The target is hydrogenase maturation protease from Actinomycetes.

Target sequence: MADGVLVAGVGNLFLGDDGFGPEVVRQLLLAEDLPPRVRVVDYGIRGMHLAYDLLAGYEALVLVDAYPGDGPPGRLTLLEVGAEHLGTGEFDAHGMNPASMLANLDQLGGTLPVTYIVGCTPAGVEEGIGLSEAVAAAVPHAVDAVRTLVRRLVPAEPAEPRSS

Starting binder sequence: QIEVIKIRTAKNAEKFLKPFYKYYGLKSPKDVEEMFKKNPSFYFTAFLLLIIYLAFKGLEKRKQ

A model of the two together, with the target as the first chain:
């Protein structure tokens, strides 16, 4: 079982605001200021890779993605999912194609850790590189939200001397 | 402004699938499944919410 928290950015960088997840992750990777047990990955449009990586058994998943909600473009929504592990079967890597992944939905759901979704309401997902003004403005806030969340999930190491 | 929402039931999960219906012009959870089958790389969040929804529905049935 993998140890720690997976922060996963997903989305298509070439479809406007669907590039939100990749951009947040890019900024997190550049900052390099997260605890060692936090793995940050830009999955882009490789959702099956993310699904396979989750089988390693992380303690938590933080998924960063554009989320088409009812709010205005740029609104951030944090979803916390306390899913129970329903199945105990191991995922069979032999069936790595999409059809085989659908046949194993209950196994994948049974291995899903506590999941947080950091979503941003898109203004548009039309073809083109670049975030809308509203979504771009939300990126720094999403970065801060991910930082706050993962630091809560992976408490800072104690025993560091404190200056007064 | 970050709104924090806890998903603890199938009804909660379905509430967050509904924006995908509206945004993409879909009518049901079945449409999400078909959309994912056609392009599994694009719609992972909707697919994950569908998985979570189905897991909670299974729990509800077992408690009957």
């Amino acid at each position: 079982m993998a140890d720690g928290v997976l922060v996963a950015g997903v989305g298509n960088l070439f479809l406007g605001d669907d590039g939100f997840g990749p951009e947040v992750v890019r900024q997190l990777l550049l900052a390099e200021d997260l605890p060692p047990r936090v793995r940050v990955v830009d999955y882009g449009i490789r959702g099956m890779h993310l699904a396979y990586d989750l089988l390693a058994g992380y303690e938590a998943l933080v998924l960063v993605d554009a989320y088409p909600g009812d709010g205005p473009p740029g609104r951030l929504t944090l979803l916390e999912v306390g899913a129970e592990h329903l199945g105990t079967g191991e995922f069979d890597a032999h069936g790595m194609n999409p059809a085989s992944m659908l046949a194993n939905l209950d196994q994948l759901g049974g291995t899903l850790p506590v999941t947080y979704i950091v979503g941003c309401t898109p203004a548009g997902v039309e073809e083109g590189i670049g975030l809308s003004e509203a979504v771009a403005a939300a990126v720094p806030h999403a970065v801060d939200a991910v930082r706050t969340l993962v630091r809560r999930l992976v408490p800072a190491e104690p025993a560091e001397p404190r200056s007064s | 402004q970050i709104e924090v929402i806890k998903i603890r039931t199938a009804k909660n999960a379905e509430k967050f699938l509904k924006p995908f219906y509206k945004y993409y012009g879909l009518k049901s959870p079945k449409d999400v499944e078909e959309m994912f089958k056609k392009n599994p790389s694009f719609y992972f969040t909707a697919f994950l919410l569908l998985i979570i929804y189905l897991a909670f529905k299974g729990l509800e049935k077992r408690k009957q």

All structures and binding outcomes here come from computational prediction, and none has been measured.

## Candidate 1

What happens if the starting binder takes F to D at position 42 and T to V at position 45?

Prediction: The effect is about neutral, and the start remains the running best. Loop position 42 lets go of target L15. Valine cannot keep threonine's hydrogen bond to target D65, but rests against D65 and L63, which may compensate.

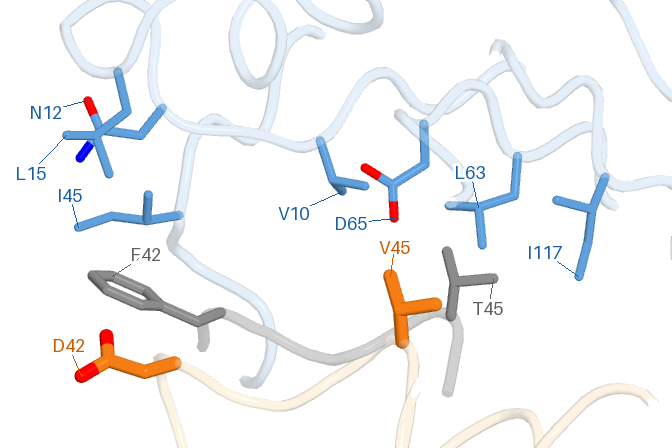
Substitutions F to D at position 42 and T to V at position 45 near target L15, L63 and D65, with old side chains gray, new ones orange and target residues blue. Throughout, dashed lines are the polar contacts of just the one model drawn; the text goes by what most predictions agree on, which may be fewer bonds.

## Candidate 2

How about Y to S at position 43 with G to K at position 58?

Prediction: A large gain makes this the running best. Neither old residue has a steady partner, while S43 grazes target D65 and K58 grazes target D106 and Q107. The binder shifts, adding a hydrogen bond from its T45 backbone to target D65. That reseating may matter more than either light touch.

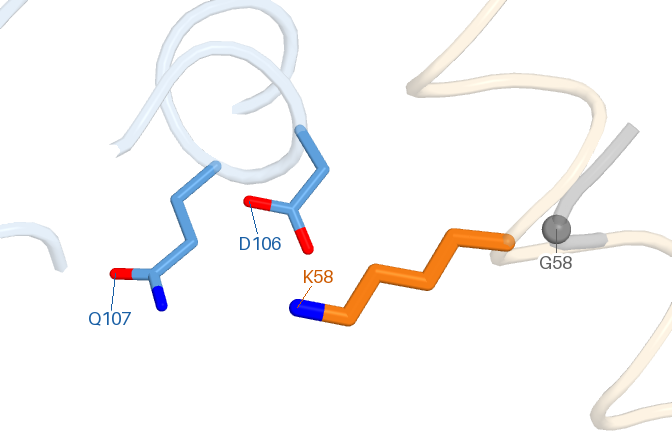
G to K at position 58, beside target D106 and Q107.

## Candidate 3

What follows from Y to I at position 23 and E to N at position 33?

Prediction: The effect is negative. Isoleucine still meets target P68, but the shorter asparagine only skims target L105, possibly loosening the binder's second helix.

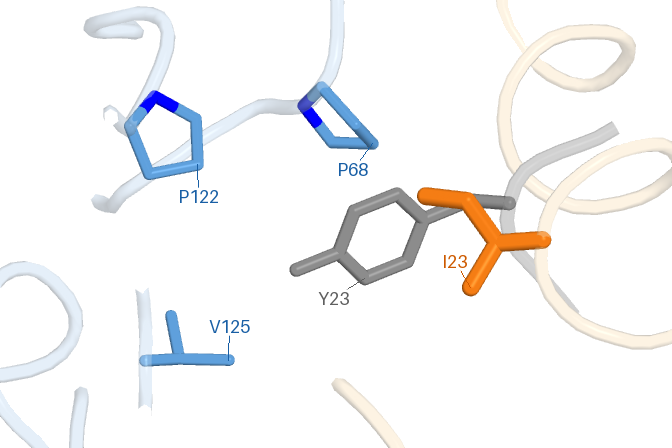
Y to I at position 23, near target P68, P122 and V125.

## Candidate 4

How does the binder fare with P to V at position 19 and F to R at position 36?

Prediction: It takes a large loss. Valine retains contact with target P68 and G69, whereas arginine gives up the ring's hold on target M48 and L102, and the binder moves. A charge probably suits that nonpolar patch poorly.

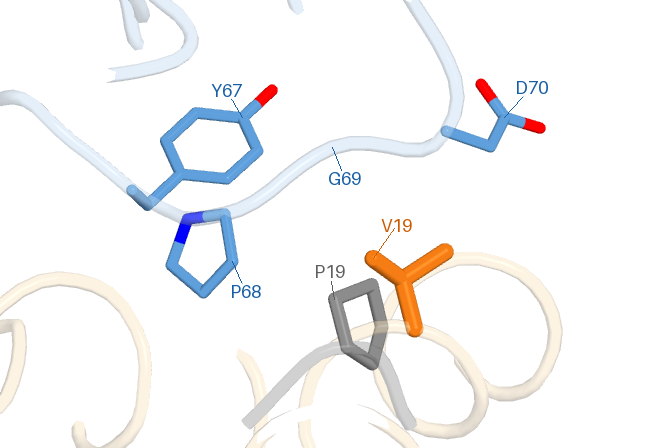
P to V at position 19, alongside target Y67 through D70.

## Candidate 5

What do S to N at position 43 and L to Y at position 49 do?

Prediction: Their effect is strongly negative. Position 43 loses its faint touch on target D65. Tyrosine reaches target Y67 and L79 as well as I117, but binder P19, F20 and Y23 lose contacts, suggesting that its bulk disturbs the first helix.

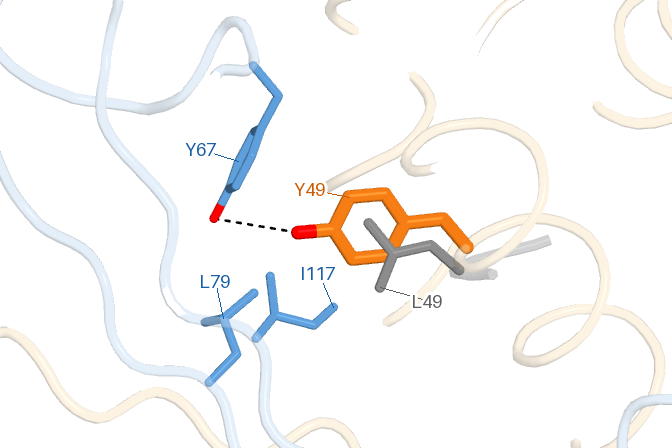
L to Y at position 49, among target Y67, L79 and I117.

## Candidate 6

Which way do F to A at position 16 and K to L at position 37 take the design?

Prediction: They bring a gain and become part of the running best. Alanine sheds the ring's contacts but keeps the backbone hydrogen bond to target Y67. Leucine settles against target P98, A99 and L102, plausibly a better nonpolar match than lysine, which only brushes L102. Binder E3 also gains backbone bonds to target L76 and L78.

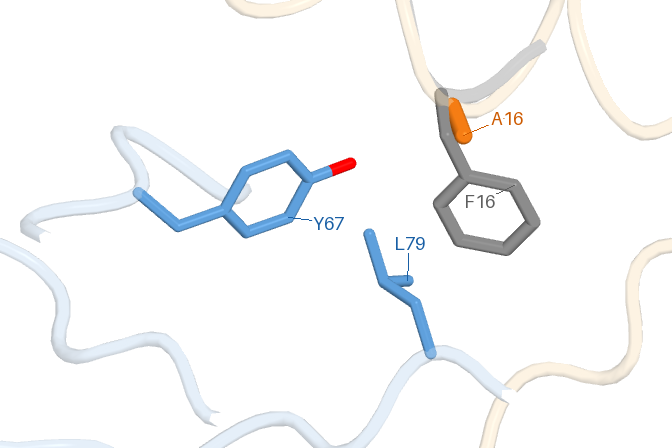
F to A at position 16, beside target Y67 and L79.

## Candidate 7

What would you expect from V to K at position 4 and P to W at position 19?

Prediction: A large loss results. On the binder's strand, lysine keeps valine's contact with target L78 but drops E80. Tryptophan adds target D70 to P68 and G69. These modest contact changes do not explain the size of the loss.

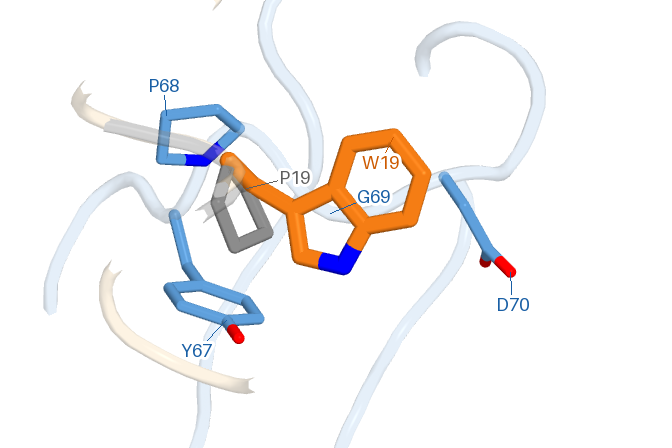
P to W at position 19, near target Y67 through D70.

## Candidate 8

And L to E at position 49 with K to R at position 58?

Prediction: The effect is sharply negative. Glutamate abandons target L79 and I117, nonpolar neighbors likely to disfavor a charge. The binder repositions, and arginine lies against target H85 and G87, without lysine's salt bridge to target D106.

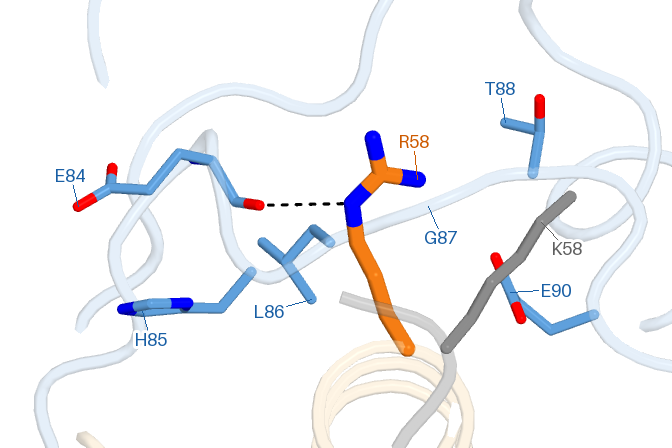
K to R at position 58 near target H85 and G87, with the old binder laid onto the new pose.

## Candidate 9

What comes of R to Q at position 8 and A to L at position 16?

Prediction: This is a loss. Glutamine gives up faint contacts with target E80 and G82. Leucine reaches target L79, while binder L49 parts from target I117, perhaps reflecting crowding.

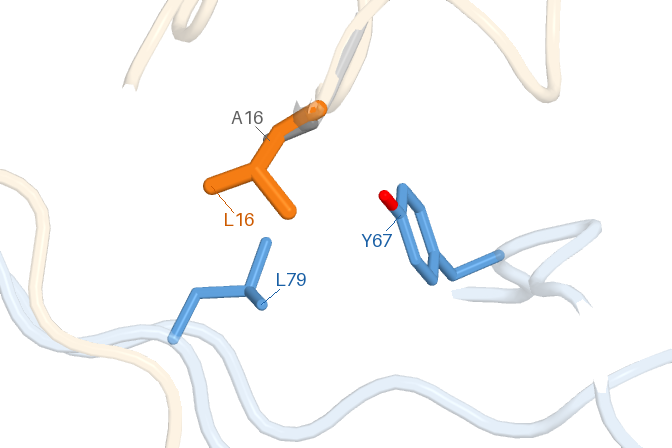
A to L at position 16, next to target Y67 and L79.

## Candidate 10

How do P to H at position 19 and F to I at position 56 compare with the running best?

Prediction: They come out about level and are not kept. Histidine adds target D70, and isoleucine adds target H85 while retaining L86. Losses elsewhere, including binder A16's hydrogen bond to target Y67, may offset these additions.

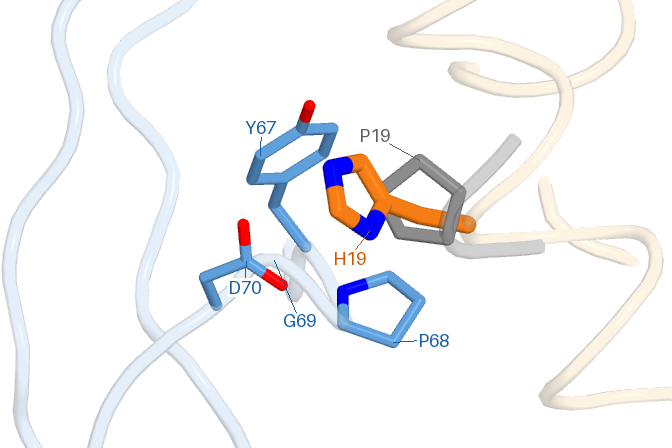
P to H at position 19, facing target Y67 through D70.

## Candidate 11

What if the third helix takes F to I at position 44 and L to P at position 49?

Prediction: The loss is large. Isoleucine lacks the ring's contacts with target L50, A51 and L63, and proline trades target L79 and I117 for Y67 as the binder shifts. Proline, having no backbone NH, may also distort the helix.

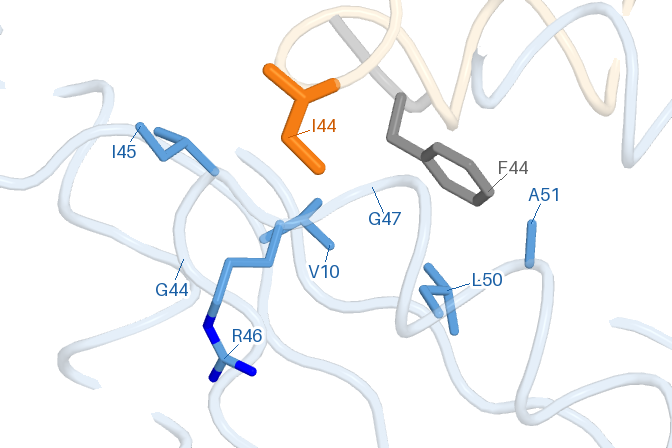
F to I at position 44, among target I45, G47, L50 and A51.

## Candidate 12

Where do R to N at position 8 and K to N at position 58 lead?

Prediction: There is essentially no change, and the running best stands. Neither asparagine holds a steady target contact. The salt bridge from binder K58 to target D106 disappears, so it seems dispensable here.

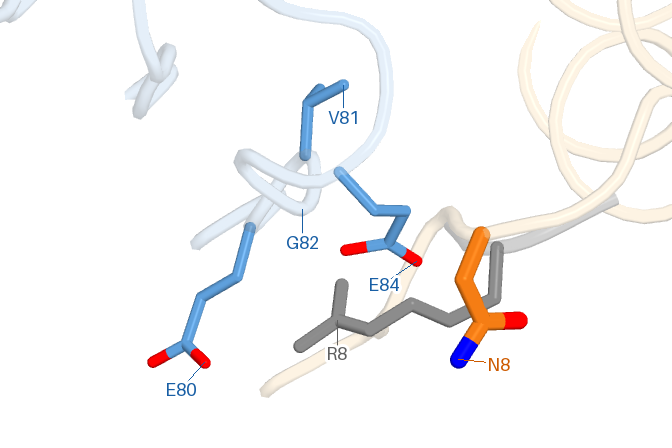
R to N at position 8, near target E80 and G82.

## Candidate 13

What is the effect of I to Y at position 5 and L to F at position 49?

Prediction: It is negative. Tyrosine preserves the backbone pairing with target L78 and E80, and phenylalanine adds target Y67. However, binder V4, F36 and T45 lose contacts, so accommodating the rings may compromise the fit elsewhere.

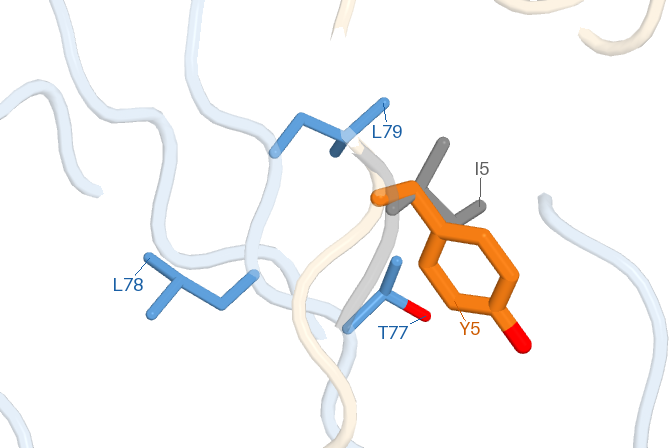
I to Y at position 5, along target T77, L78 and L79.

## Candidate 14

How would you judge I to R at position 7 with F to I at position 47?

Prediction: The pair produces a large loss. Arginine keeps the backbone bond to target E80 but loses that to G82. Isoleucine lets go of target M101, L105 and L108, probably because it lacks the ring's reach.

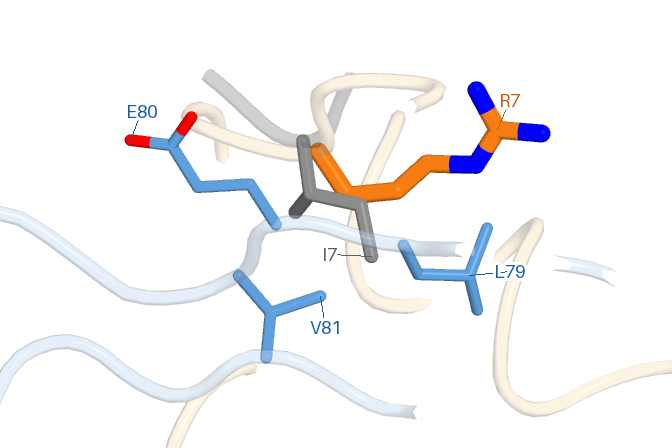
I to R at position 7, beside target L79, E80 and V81.

## Candidate 15

What about P to K at position 19 and E to L at position 33?

Prediction: The effect is positive, and both carry forward in the running best. Lysine stays against target P68 and forms a salt bridge with D70. Position 33 moves from target L102 to L105, now offering a nonpolar side chain. Either chemical match could contribute.

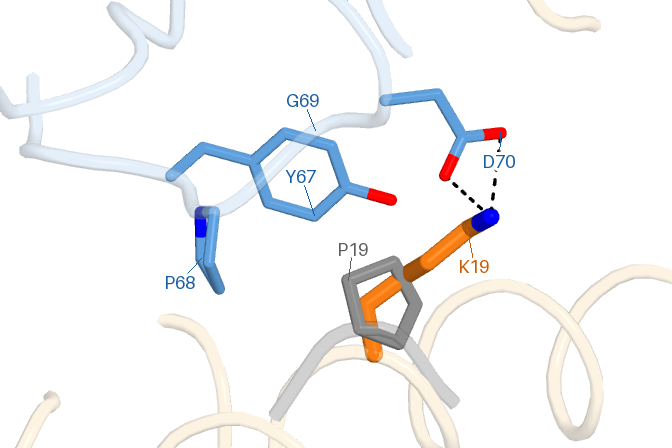
P to K at position 19, near target P68 and D70.

## Candidate 16

How does the design respond to Y to M at position 23 and T to I at position 45?

Prediction: It suffers a large loss. Methionine keeps target P68 but loses P122, and position 45 loses its side-chain and backbone hydrogen bonds to target D65. Since valine is tolerated there in candidate 1, isoleucine's extra bulk or the missing tyrosine may matter more than threonine's hydroxyl.

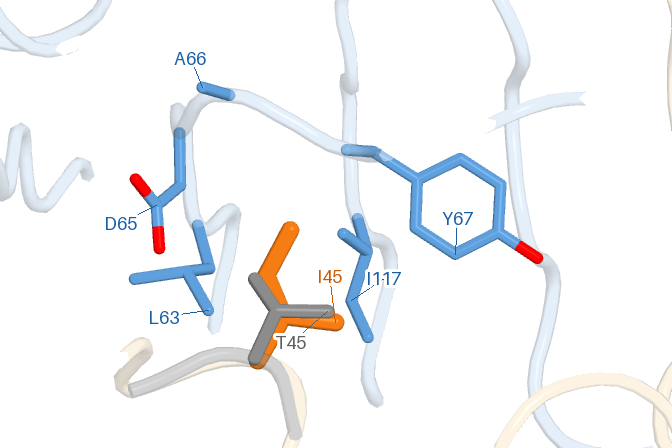
T to I at position 45, among target D65, Y67 and I117.

## Candidate 17

What do you make of A to M at position 16 and F to V at position 44?

Prediction: The effect is heavily negative. Methionine gains target L79. Valine retains target V10 and L63 but misses G47, L50 and A51, probably leaving this nonpolar pocket underfilled.

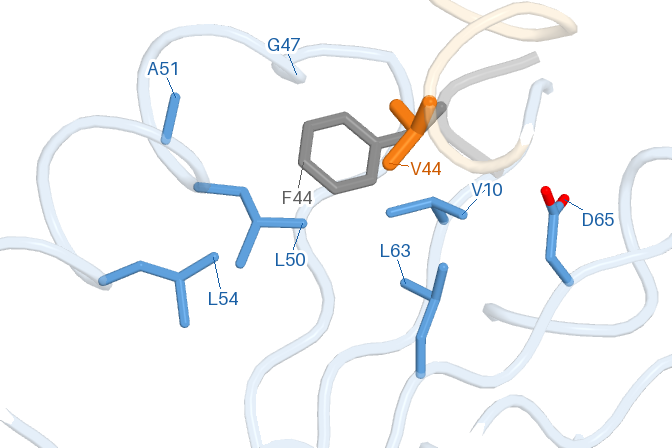
F to V at position 44, amid target V10, G47, L50, A51 and L63.

## Candidate 18

What if the strand takes K to N at position 6 and I to Q at position 7?

Prediction: A large loss follows. Position 6 remains in faint contact with target E80. Glutamine keeps the backbone bond to that residue but switches from target V81 to L79, while binder F47 loses target L102 and L105. Poorer nonpolar packing may be responsible.

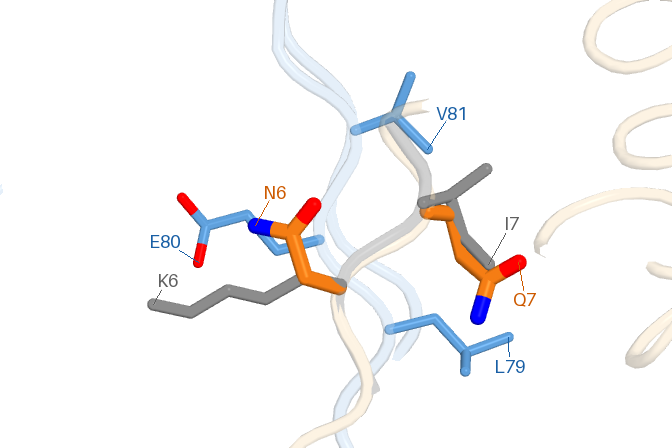
K to N at position 6 and I to Q at position 7, along target L79, E80 and V81.

## What the predictions favor

Candidate 15 is the best overall, combining its substitutions with those of candidates 2 and 6. It shows a large predicted gain over the start, with a confidently modelled interface.

Final binder sequence: QIEVIKIRTAKNAEKALKKFYKYYGLKSPKDVLEMFLKNPSFSFTAFLLLIIYLAFKKLEKRKQ

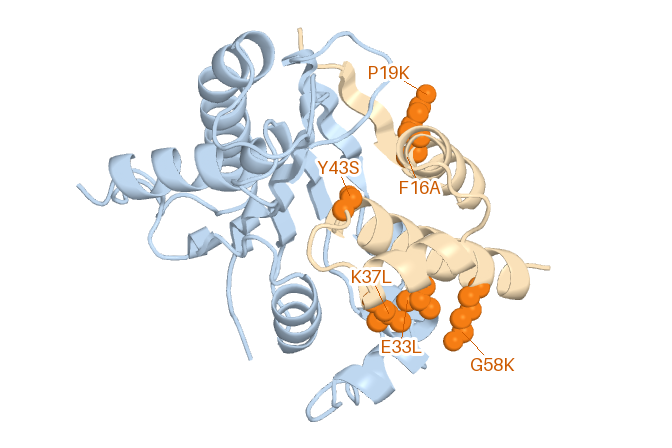
The final complex, with the target pale blue, the binder pale orange and side chains that differ from the start as orange spheres.

Because the substitutions come in pairs, preferences at single positions are inferences. The predictions favor a binder strand whose E3, I5 and I7 backbones pair with target L76, L78 and E80, with nonpolar I7 against target V81. They also favor a largely hydrophobic third helix: aromatic F44 against target V10, L50, A51 and L63, aromatic F47 against target L102 and L105, compact T45 at target D65, and L49 at target L79.

Around that core, the favored binder has small residues at 16 and 43, lysine at 19 near target D70, and tyrosine at 23 against target P68 and P122. Nonpolar residues at 33, 36 and 37 cover target L105, M48 and L102.

The predictions argue against removing the binder's rings at 23, 36, 44 or 47, placing polar side chains at 7, or replacing L49 with an aromatic residue, glutamate or proline. An added contact counts for little when the surrounding fit suffers.